# Sequence edits to a minibinder against a DUF1579 domain-containing protein

The target was a DUF1579 domain-containing protein from an unclassified Brevundimonas.

Target sequence: MTDGPGAIEPTDEHRWLARLVGDWTYVSGEGETRAEGTETVRMLGDIWAVAEGEGTMVGGRYLCAIGFNPATGRFVGQWIGDMMAHPWVYDGELSSDGRSLYLMSEGPAFDGSDRLQAYRDTYEIISDDERLQRGAYQDENGQWIDMYVAAYRRKRTA

Starting binder sequence: RRFRGVLSPEEREEVREELISLGRKLKELSRRYAEGEVSDSEYEKLFQEYFIDFMYYYDILLRSRR

The two are predicted to dock like this:
């Protein structure tokens, strides 16, 4: 017997993603060189966090969907933007203290070869109204090199 | 911009040269940042600019056929 087309029962990991829901502004850097943007996050079926955003930090518009697959115990997702054709396909996990989500992906190495290198985006919950997002790539020595840090603040309810 | 569809061997090499140049800029920028020669804001702005350009050429190279 199968249930009808009702909602999938969310796990704690799906509920973690729901903490990202809201309307946000974000900034990276300071002063006149800072980058800014906006992002709206909503849940699809209580199991996918779906973000739509834009700003000078990424130079365009983007869509990101993040989910959790209970069969594998891994977070999954994809980031796509109108400024590049390469999709960033995620495989991720929570930190042991549950404050951060690590999303691993692959992209081009910077040495001119066809080699792929690891990239990581990190979402860190600071409070109900504040989070950080970081991007990094892993160099040939295994060191994680920061690409950006963006501070997100929830817009007040309008 | 002429980088669409099938690339000539010359066009493919031109794209590859741009990728190498931007990759060097990205790695040099990261070195300067690690050594305190560049502020956080300047680093992130320049990294973003070079990286978006890098991804543009990367996407062109991936779409090309041999």
């Amino acid at each position: 017997m199968t249930d009808g087309p009702g909602a999938i029962e969310p796990t704690d990991e799906h509920r973690w993603l729901a903490r990202l829901v809201g309307d946000w502004t974000y900034v990276s850097g300071e002063g006149e060189t800072r980058a800014e943007g906006t992002e709206t996050v909503r849940m699809l079926g209580d199991i996918w966090a779906v973000a739509e955003g834009e700003g000078t930090m990424v130079g365009g518009r983007y869509l990101c969907a993040i989910g959790f697959n209970p069969a594998t115990g891994r977070f999954v997702g994809q980031w796509i933007g109108d400024m590049m054709a390469h999709p960033w396909v995620y495989d991720g996990e929570l930190s042991s203290d549950g404050r951060s989500l690590y999303l691993m992906s692959e992209g081009p190495a910077f040495d001119g070869s066809d080699r792929l290198q690891a990239y990581r985006d990190t979402y860190e919950i600071i409070s109900d109204d504040e989070r950080l997002q970081r991007g990094a790539y892993q160099d040939e020595n295994g060191q994680w090199i920061d690409m950006y840090v963006a501070a997100y603040r929830r817009k007040r309810t309008a | 911009r002429r980088f669409r569809g099938v690339l000539s061997p010359e066009e493919r090499e031109e794209v590859r040269e741009e990728l190498i140049s931007l990759g060097r800029k990205l790695k040099e920028l990261s070195r300067r940042y690690a050594e305190g020669e560049v502020s956080d804001s300047e680093y992130e702005k320049l990294f973003q600019e070079y990286f978006i350009d890098f991804m543009y050429y990367y996407d062109i190279l991936l779409r090309s056929r041999r």

No experimental measurements were used, and all structures and binding effects are computational predictions.

## Trial 1: F51V and Y58L

In the binder's second helix, Phe51 packed against target Trp88, Phe110, Tyr119 and Met147, and Tyr58 against target His86 and Pro108. With F51V and Y58L, interaction was predicted to be strongly disfavored relative to the starting design, the initial baseline. No reliable binding pose emerged. Replacing two rings with smaller side chains probably removed too much packing surface.

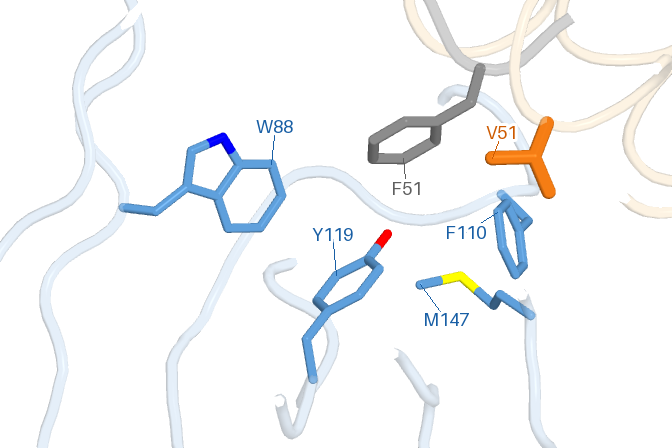
F51V beside target Trp88, Phe110, Tyr119 and Met147, with the old side chain gray, the new one orange and target residues blue. Throughout, dashed lines are the polar contacts of just the one model drawn; the text counts only contacts that most of the models share.

## Trial 2: F51L and I52K

F51L replaced the same ring, while I52K altered a neighbor that grazed target Val58, Met83 and Met84. Predicted affinity fell sharply. The binder again could not be placed reliably. Leucine may have underfilled the aromatic site, or lysine may have suited its nonpolar surroundings poorly.

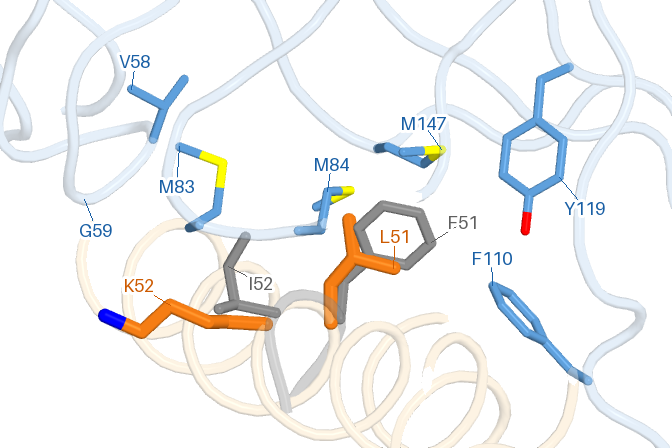
F51L and I52K with target residues including Met83, Met84, Phe110 and Tyr119.

## Trial 3: Q48E

Gln48, in the second helix, hydrogen-bonded to the target backbone at Thr56 and Met57 and packed against Met57. The Q48E variant was predicted to bind more weakly than the baseline. Glutamate touched Met57 and Val58 and bonded to the Val58 backbone instead, while binder Ser41 lost contact with target Gly29. Unlike glutamine, a carboxylate cannot donate hydrogen bonds to backbone carbonyls, which may explain the decline.

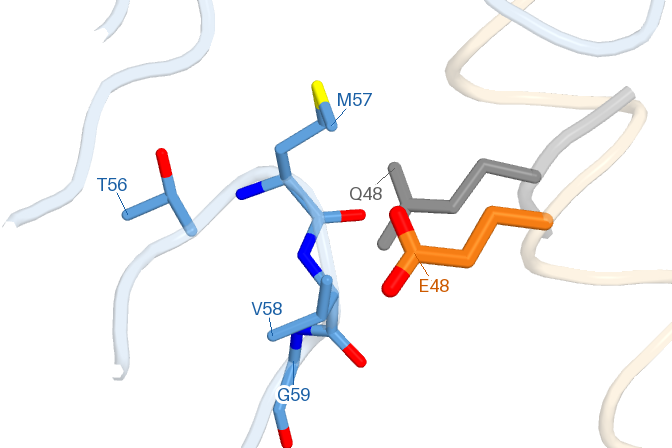
Q48E beside target Thr56, Met57, Val58 and Gly59.

## Trial 4: F47Y

Phe47, also in the second helix, lay against target Phe110, Tyr137 and Met147. In the model, the F47Y variant performed worse than the baseline. Tyrosine kept only Met147. Binder Ser30 and Ser41 lost contacts with target Tyr137 and Gly29, respectively, although binder Arg16 gained a salt bridge to target Asp114. The added hydroxyl probably fitted poorly among the target's rings.

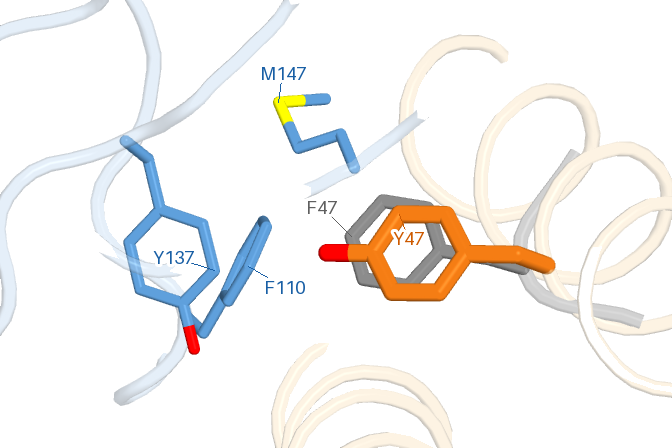
F47Y beside target Phe110, Tyr137 and Met147.

## Trial 5: G23V and Y58T

Gly23, in the first helix, only brushed target Phe110, while Tyr58 rested on target His86 and Pro108. Taken together, G23V and Y58T appeared to strongly disfavor predicted binding. The binder adopted a different pose, with Val23 on target Phe110 and Tyr137 and Thr58 on target Trp88 and Pro108. Either added bulk at 23 or the missing ring at 58 could have displaced it.

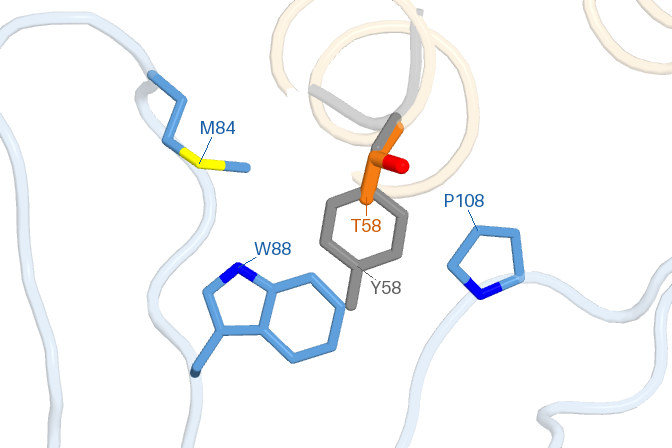
Y58T near target Met84, Trp88 and Pro108, with the old binder laid onto the new pose.

## Trial 6: K45F and Y50L

In the second helix, Lys45 packed against target Thr33, and Tyr50 had no persistent target contact. The computed effect of K45F with Y50L was favorable, and this variant became the baseline. Phe45 stayed on Thr33, to which binder Ser41 gained a hydrogen bond, while Leu50 made no steady contact. The ring may have covered the threonine better, but neither edit was tested alone.

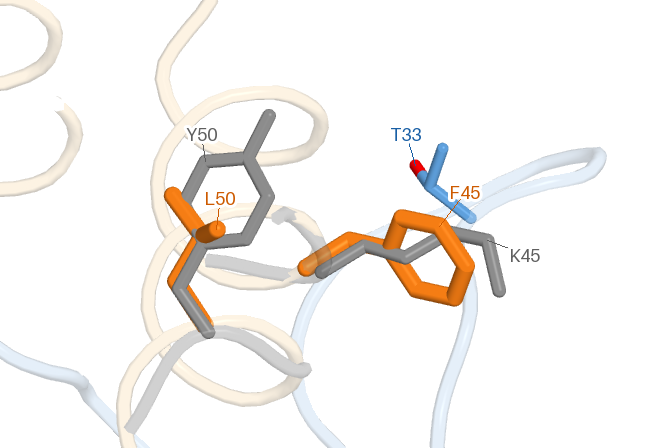
K45F and Y50L with target Thr33.

## Trial 7: E44R and F54E

Glu44, early in the second helix, hydrogen-bonded to target Ser28 and touched Tyr148; Phe54, farther along, packed against target Pro108 and Phe110. With E44R and F54E, predicted interaction was essentially unaffected, and the baseline was retained. Both replacements preserved these contacts, and Arg44 added target Val149. Binder Tyr58 and Leu61 reached target Asp114 and Ser113, respectively. These gains may have offset the loss of the ring.

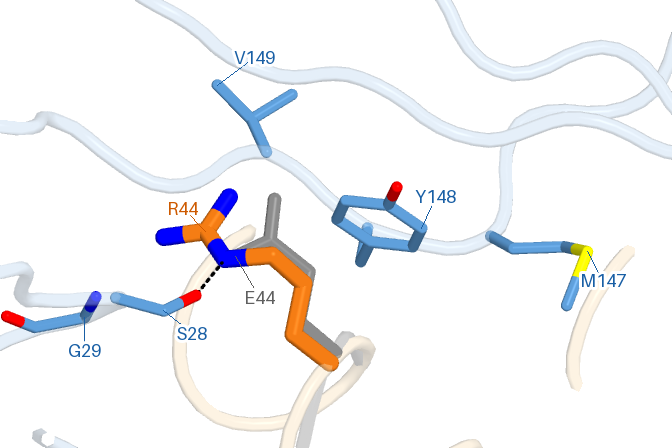
E44R beside target Ser28, Tyr148 and Val149.

## Trial 8: E42L and I52W

Binder Glu42 lightly touched target Thr33, as Ile52 did target Val58, Met83 and Met84. Predicted affinity stayed about level with E42L and I52W, which were not kept. Leu42 remained peripheral, while Trp52 packed against all three of its neighbors and hydrogen-bonded to the target's Met57 backbone. Binder Ser41 lost its hydrogen bonds to target Glu30 and Thr33, possibly canceling the gain.

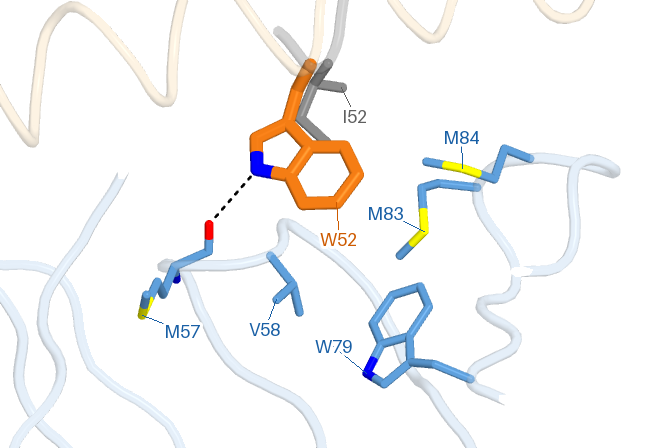
I52W among target Met57, Val58, Trp79, Met83 and Met84.

## Trial 9: L26R and Q48S

Leu26, in the first helix, packed against target Phe110, and Gln48 bonded to the target's Met57 backbone. The L26R/Q48S variant was expected to bind more weakly than the baseline. Arg26 touched Phe110 and hydrogen-bonded to target Tyr137. Binder Lys27 left Phe110, and Phe54 gained target Gly112. Ser48 made no lasting contact, probably being too short, though its share of the decline was not isolated.

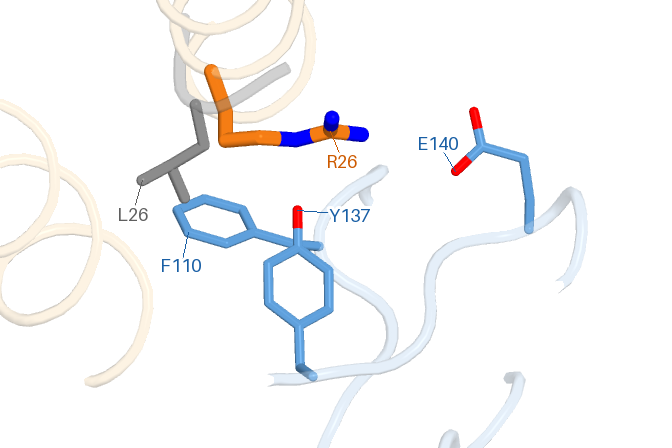
L26R beside target Phe110, Tyr137 and Glu140.

## Trial 10: R16K and L26R

Arg16, in the first helix, hydrogen-bonded to the target's Gly112 backbone, and Leu26 lay on target Phe110. The R16K/L26R variant was predicted to perform far worse than the baseline. Arg26 again engaged Phe110 and Tyr137 as binder Lys27 lost Phe110, and Lys16 had no stable partner. Lysine may have lacked the reach and bonding geometry of arginine at this loop.

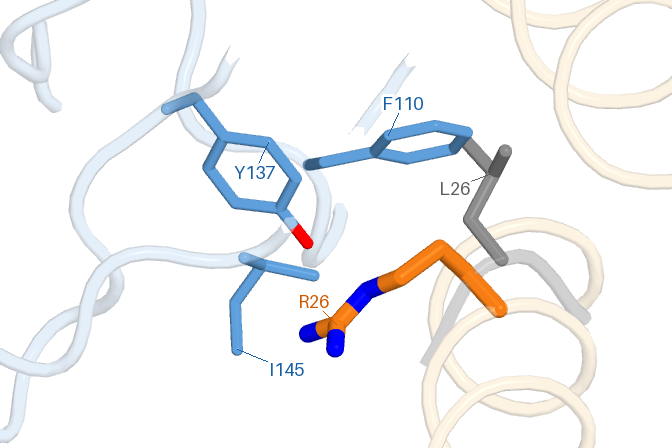
L26R beside target Phe110, Tyr137 and Ile145.

## Trial 11: F47Y

F47Y was applied to the current baseline, where Phe47 still contacted target Phe110, Tyr137 and Met147. On its own, it appeared to strongly disfavor predicted binding. Tyrosine again retained only Met147, and binder Ser41 and Glu44 lost contacts with target Thr33 and Tyr148, respectively. Minor gains at target His86 and Met84 did not compensate. The repeat suggested little tolerance for a hydroxyl here.

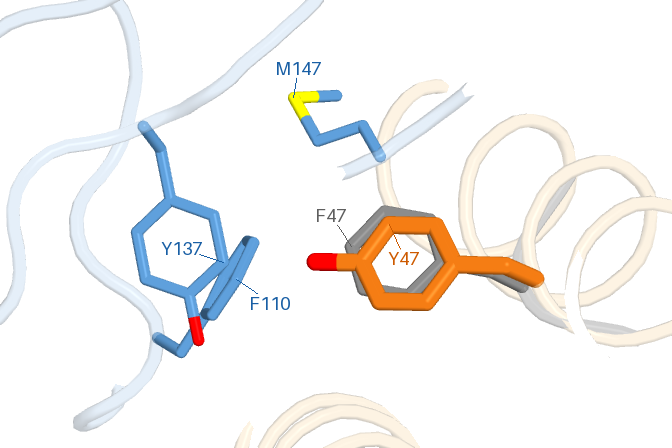
F47Y with target Phe110, Tyr137 and Met147.

## Trial 12: F45Y and I52M

Binder Phe45 rested on target Thr33, and Ile52 skimmed target Val58, Met83 and Met84. The modeled effect of F45Y with I52M was roughly neutral, leaving the baseline unchanged. Tyr45 kept Thr33, and Met52 packed against Val58 and Met84. Both positions seemed to accept some variation.

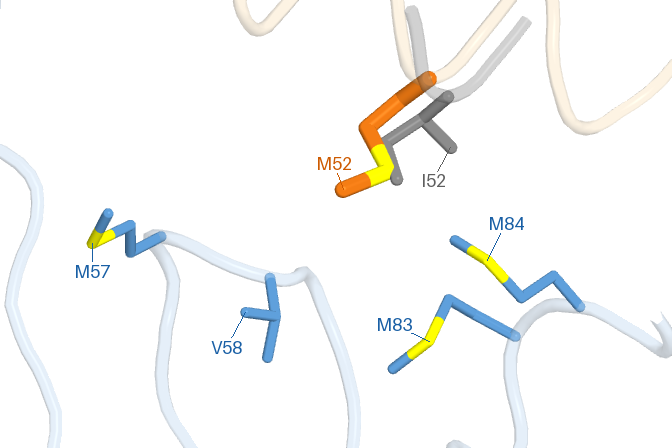
I52M near target Met57, Val58, Met83 and Met84.

## Trial 13: Y58I

Binder Tyr58 packed against target Pro108. With Y58I, interaction was predicted to be strongly disfavored. No dependable pose was obtained. Aromatic rings stack well on proline, and branched isoleucine probably could not supply that flat surface, consistent with the earlier leucine and threonine variants.

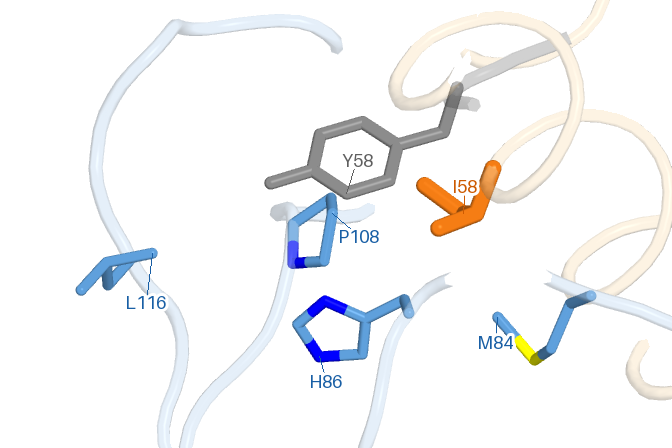
Y58I near target Met84, His86, Pro108 and Leu116.

## Trial 14: F54Q

Binder Phe54 covered target Pro108 and Phe110. Predicted affinity dropped steeply with F54Q. The model gave no convincing pose. Lost nonpolar packing may have contributed, but polarity alone was an insufficient explanation, since glutamate had been tolerated here alongside E44R.

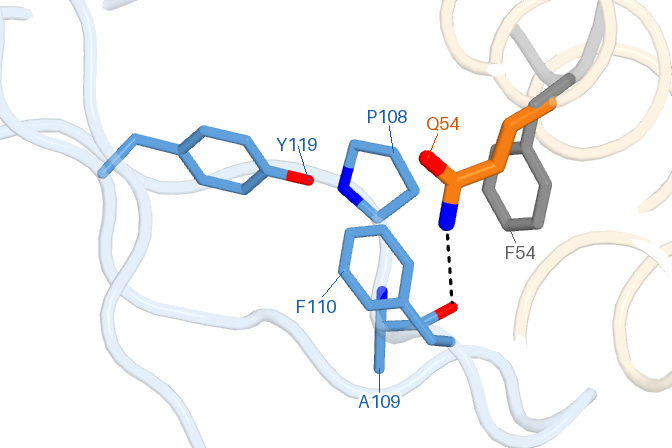
F54Q near target Pro108, Ala109, Phe110 and Tyr119.

## Trial 15: L26F

Binder Leu26 contacted target Phe110. The L26F variant was predicted to bind much more weakly than the baseline. Phe26 still touched Phe110, while binder Lys27 no longer did. The rigid ring may have crowded the site, but the contacts did not explain so large a decline.

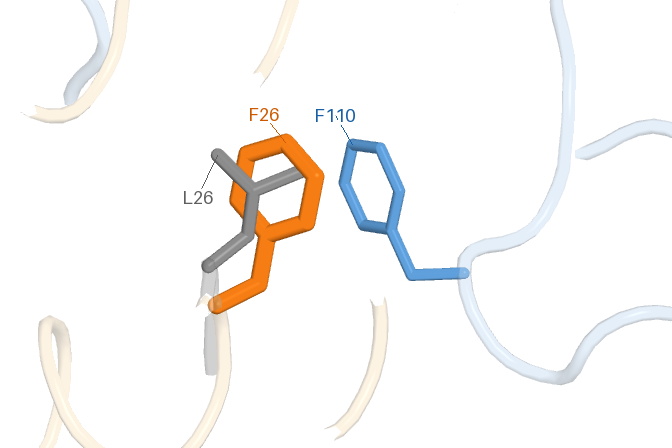
L26F beside target Phe110.

## Trial 16: F54V

Binder Phe54 lay across target Pro108 and Phe110. In the prediction, the F54V variant performed worse than the baseline. Valine kept both partners, binder Tyr58 gained target Asp114 and Leu116, and binder Lys27 lost Phe110. The smaller side chain probably covered the patch less fully.

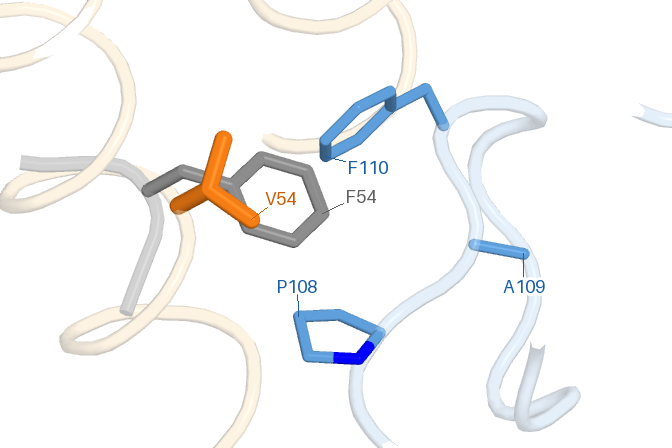
F54V beside target Pro108, Ala109 and Phe110.

## Trial 17: E44F

Binder Glu44 hydrogen-bonded to target Ser28 and packed against Tyr148. Taken alone, E44F appeared to favor predicted binding, and it was carried into the baseline. Phenylalanine gave up the hydrogen bond but lay along target Asp146, Met147, Tyr148 and Val149. Broad packing on this strand probably outweighed one polar contact.

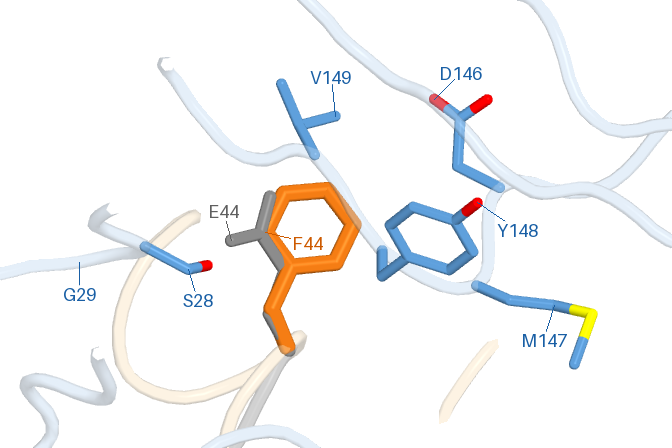
E44F with target Ser28 and the strand from Asp146 to Val149.

## Trial 18: L26R

Binder Leu26 still packed against target Phe110. The computed effect of L26R alone was about neutral, and it was not adopted. Arginine kept Phe110 and added packing and a hydrogen bond with target Tyr137. Binder Arg16 bonded to the target's Gly112 backbone, while Lys27 lost Phe110. This pointed to Q48S and R16K as the likelier liabilities in trials 9 and 10, although the baseline had since changed.

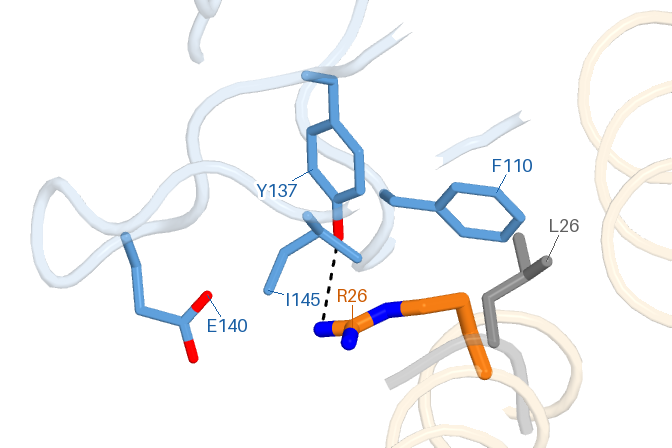
L26R beside target Phe110, Tyr137, Glu140 and Ile145.

## Final design and target preferences

The best design came from trial 17 and carried E44F, K45F and Y50L. It was predicted to bind better than the starting design, with a confidently modeled interface.

Final binder sequence: RRFRGVLSPEEREEVREELISLGRKLKELSRRYAEGEVSDSEYFFLFQELFIDFMYYYDILLRSRR

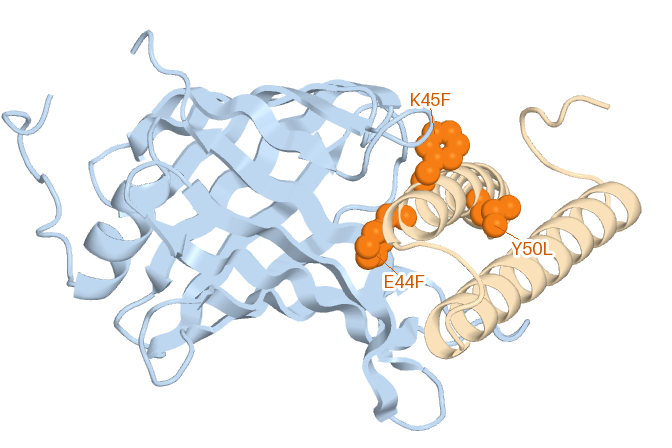
The final complex, with the target pale blue, the binder pale orange and side chains that differ from the start as orange spheres.

The predictions favored an aromatic face on the binder's second helix: Phe44 along target residues 146–149, Phe47 against target Phe110, Tyr137 and Met147, and Phe54 and Tyr58 on target Pro108. Phe51, beside target Trp88 and Tyr119, also seemed important, though it was never edited alone. Binder Met55 added packing on target Met84, His86, Trp88 and Pro108, but was not varied.

Around this core, the predictions favored keeping Gln48 and probably Arg16, which could bond to the target backbone. Position 45 accepted phenylalanine or tyrosine, 26 accepted leucine or arginine, and enlarging 52 brought no evident gain in paired edits. They argued against a hydroxyl on the ring at 47, glutamate at 48, phenylalanine at 26, glutamine or valine at 54, and smaller nonaromatic side chains at 58 and probably 51.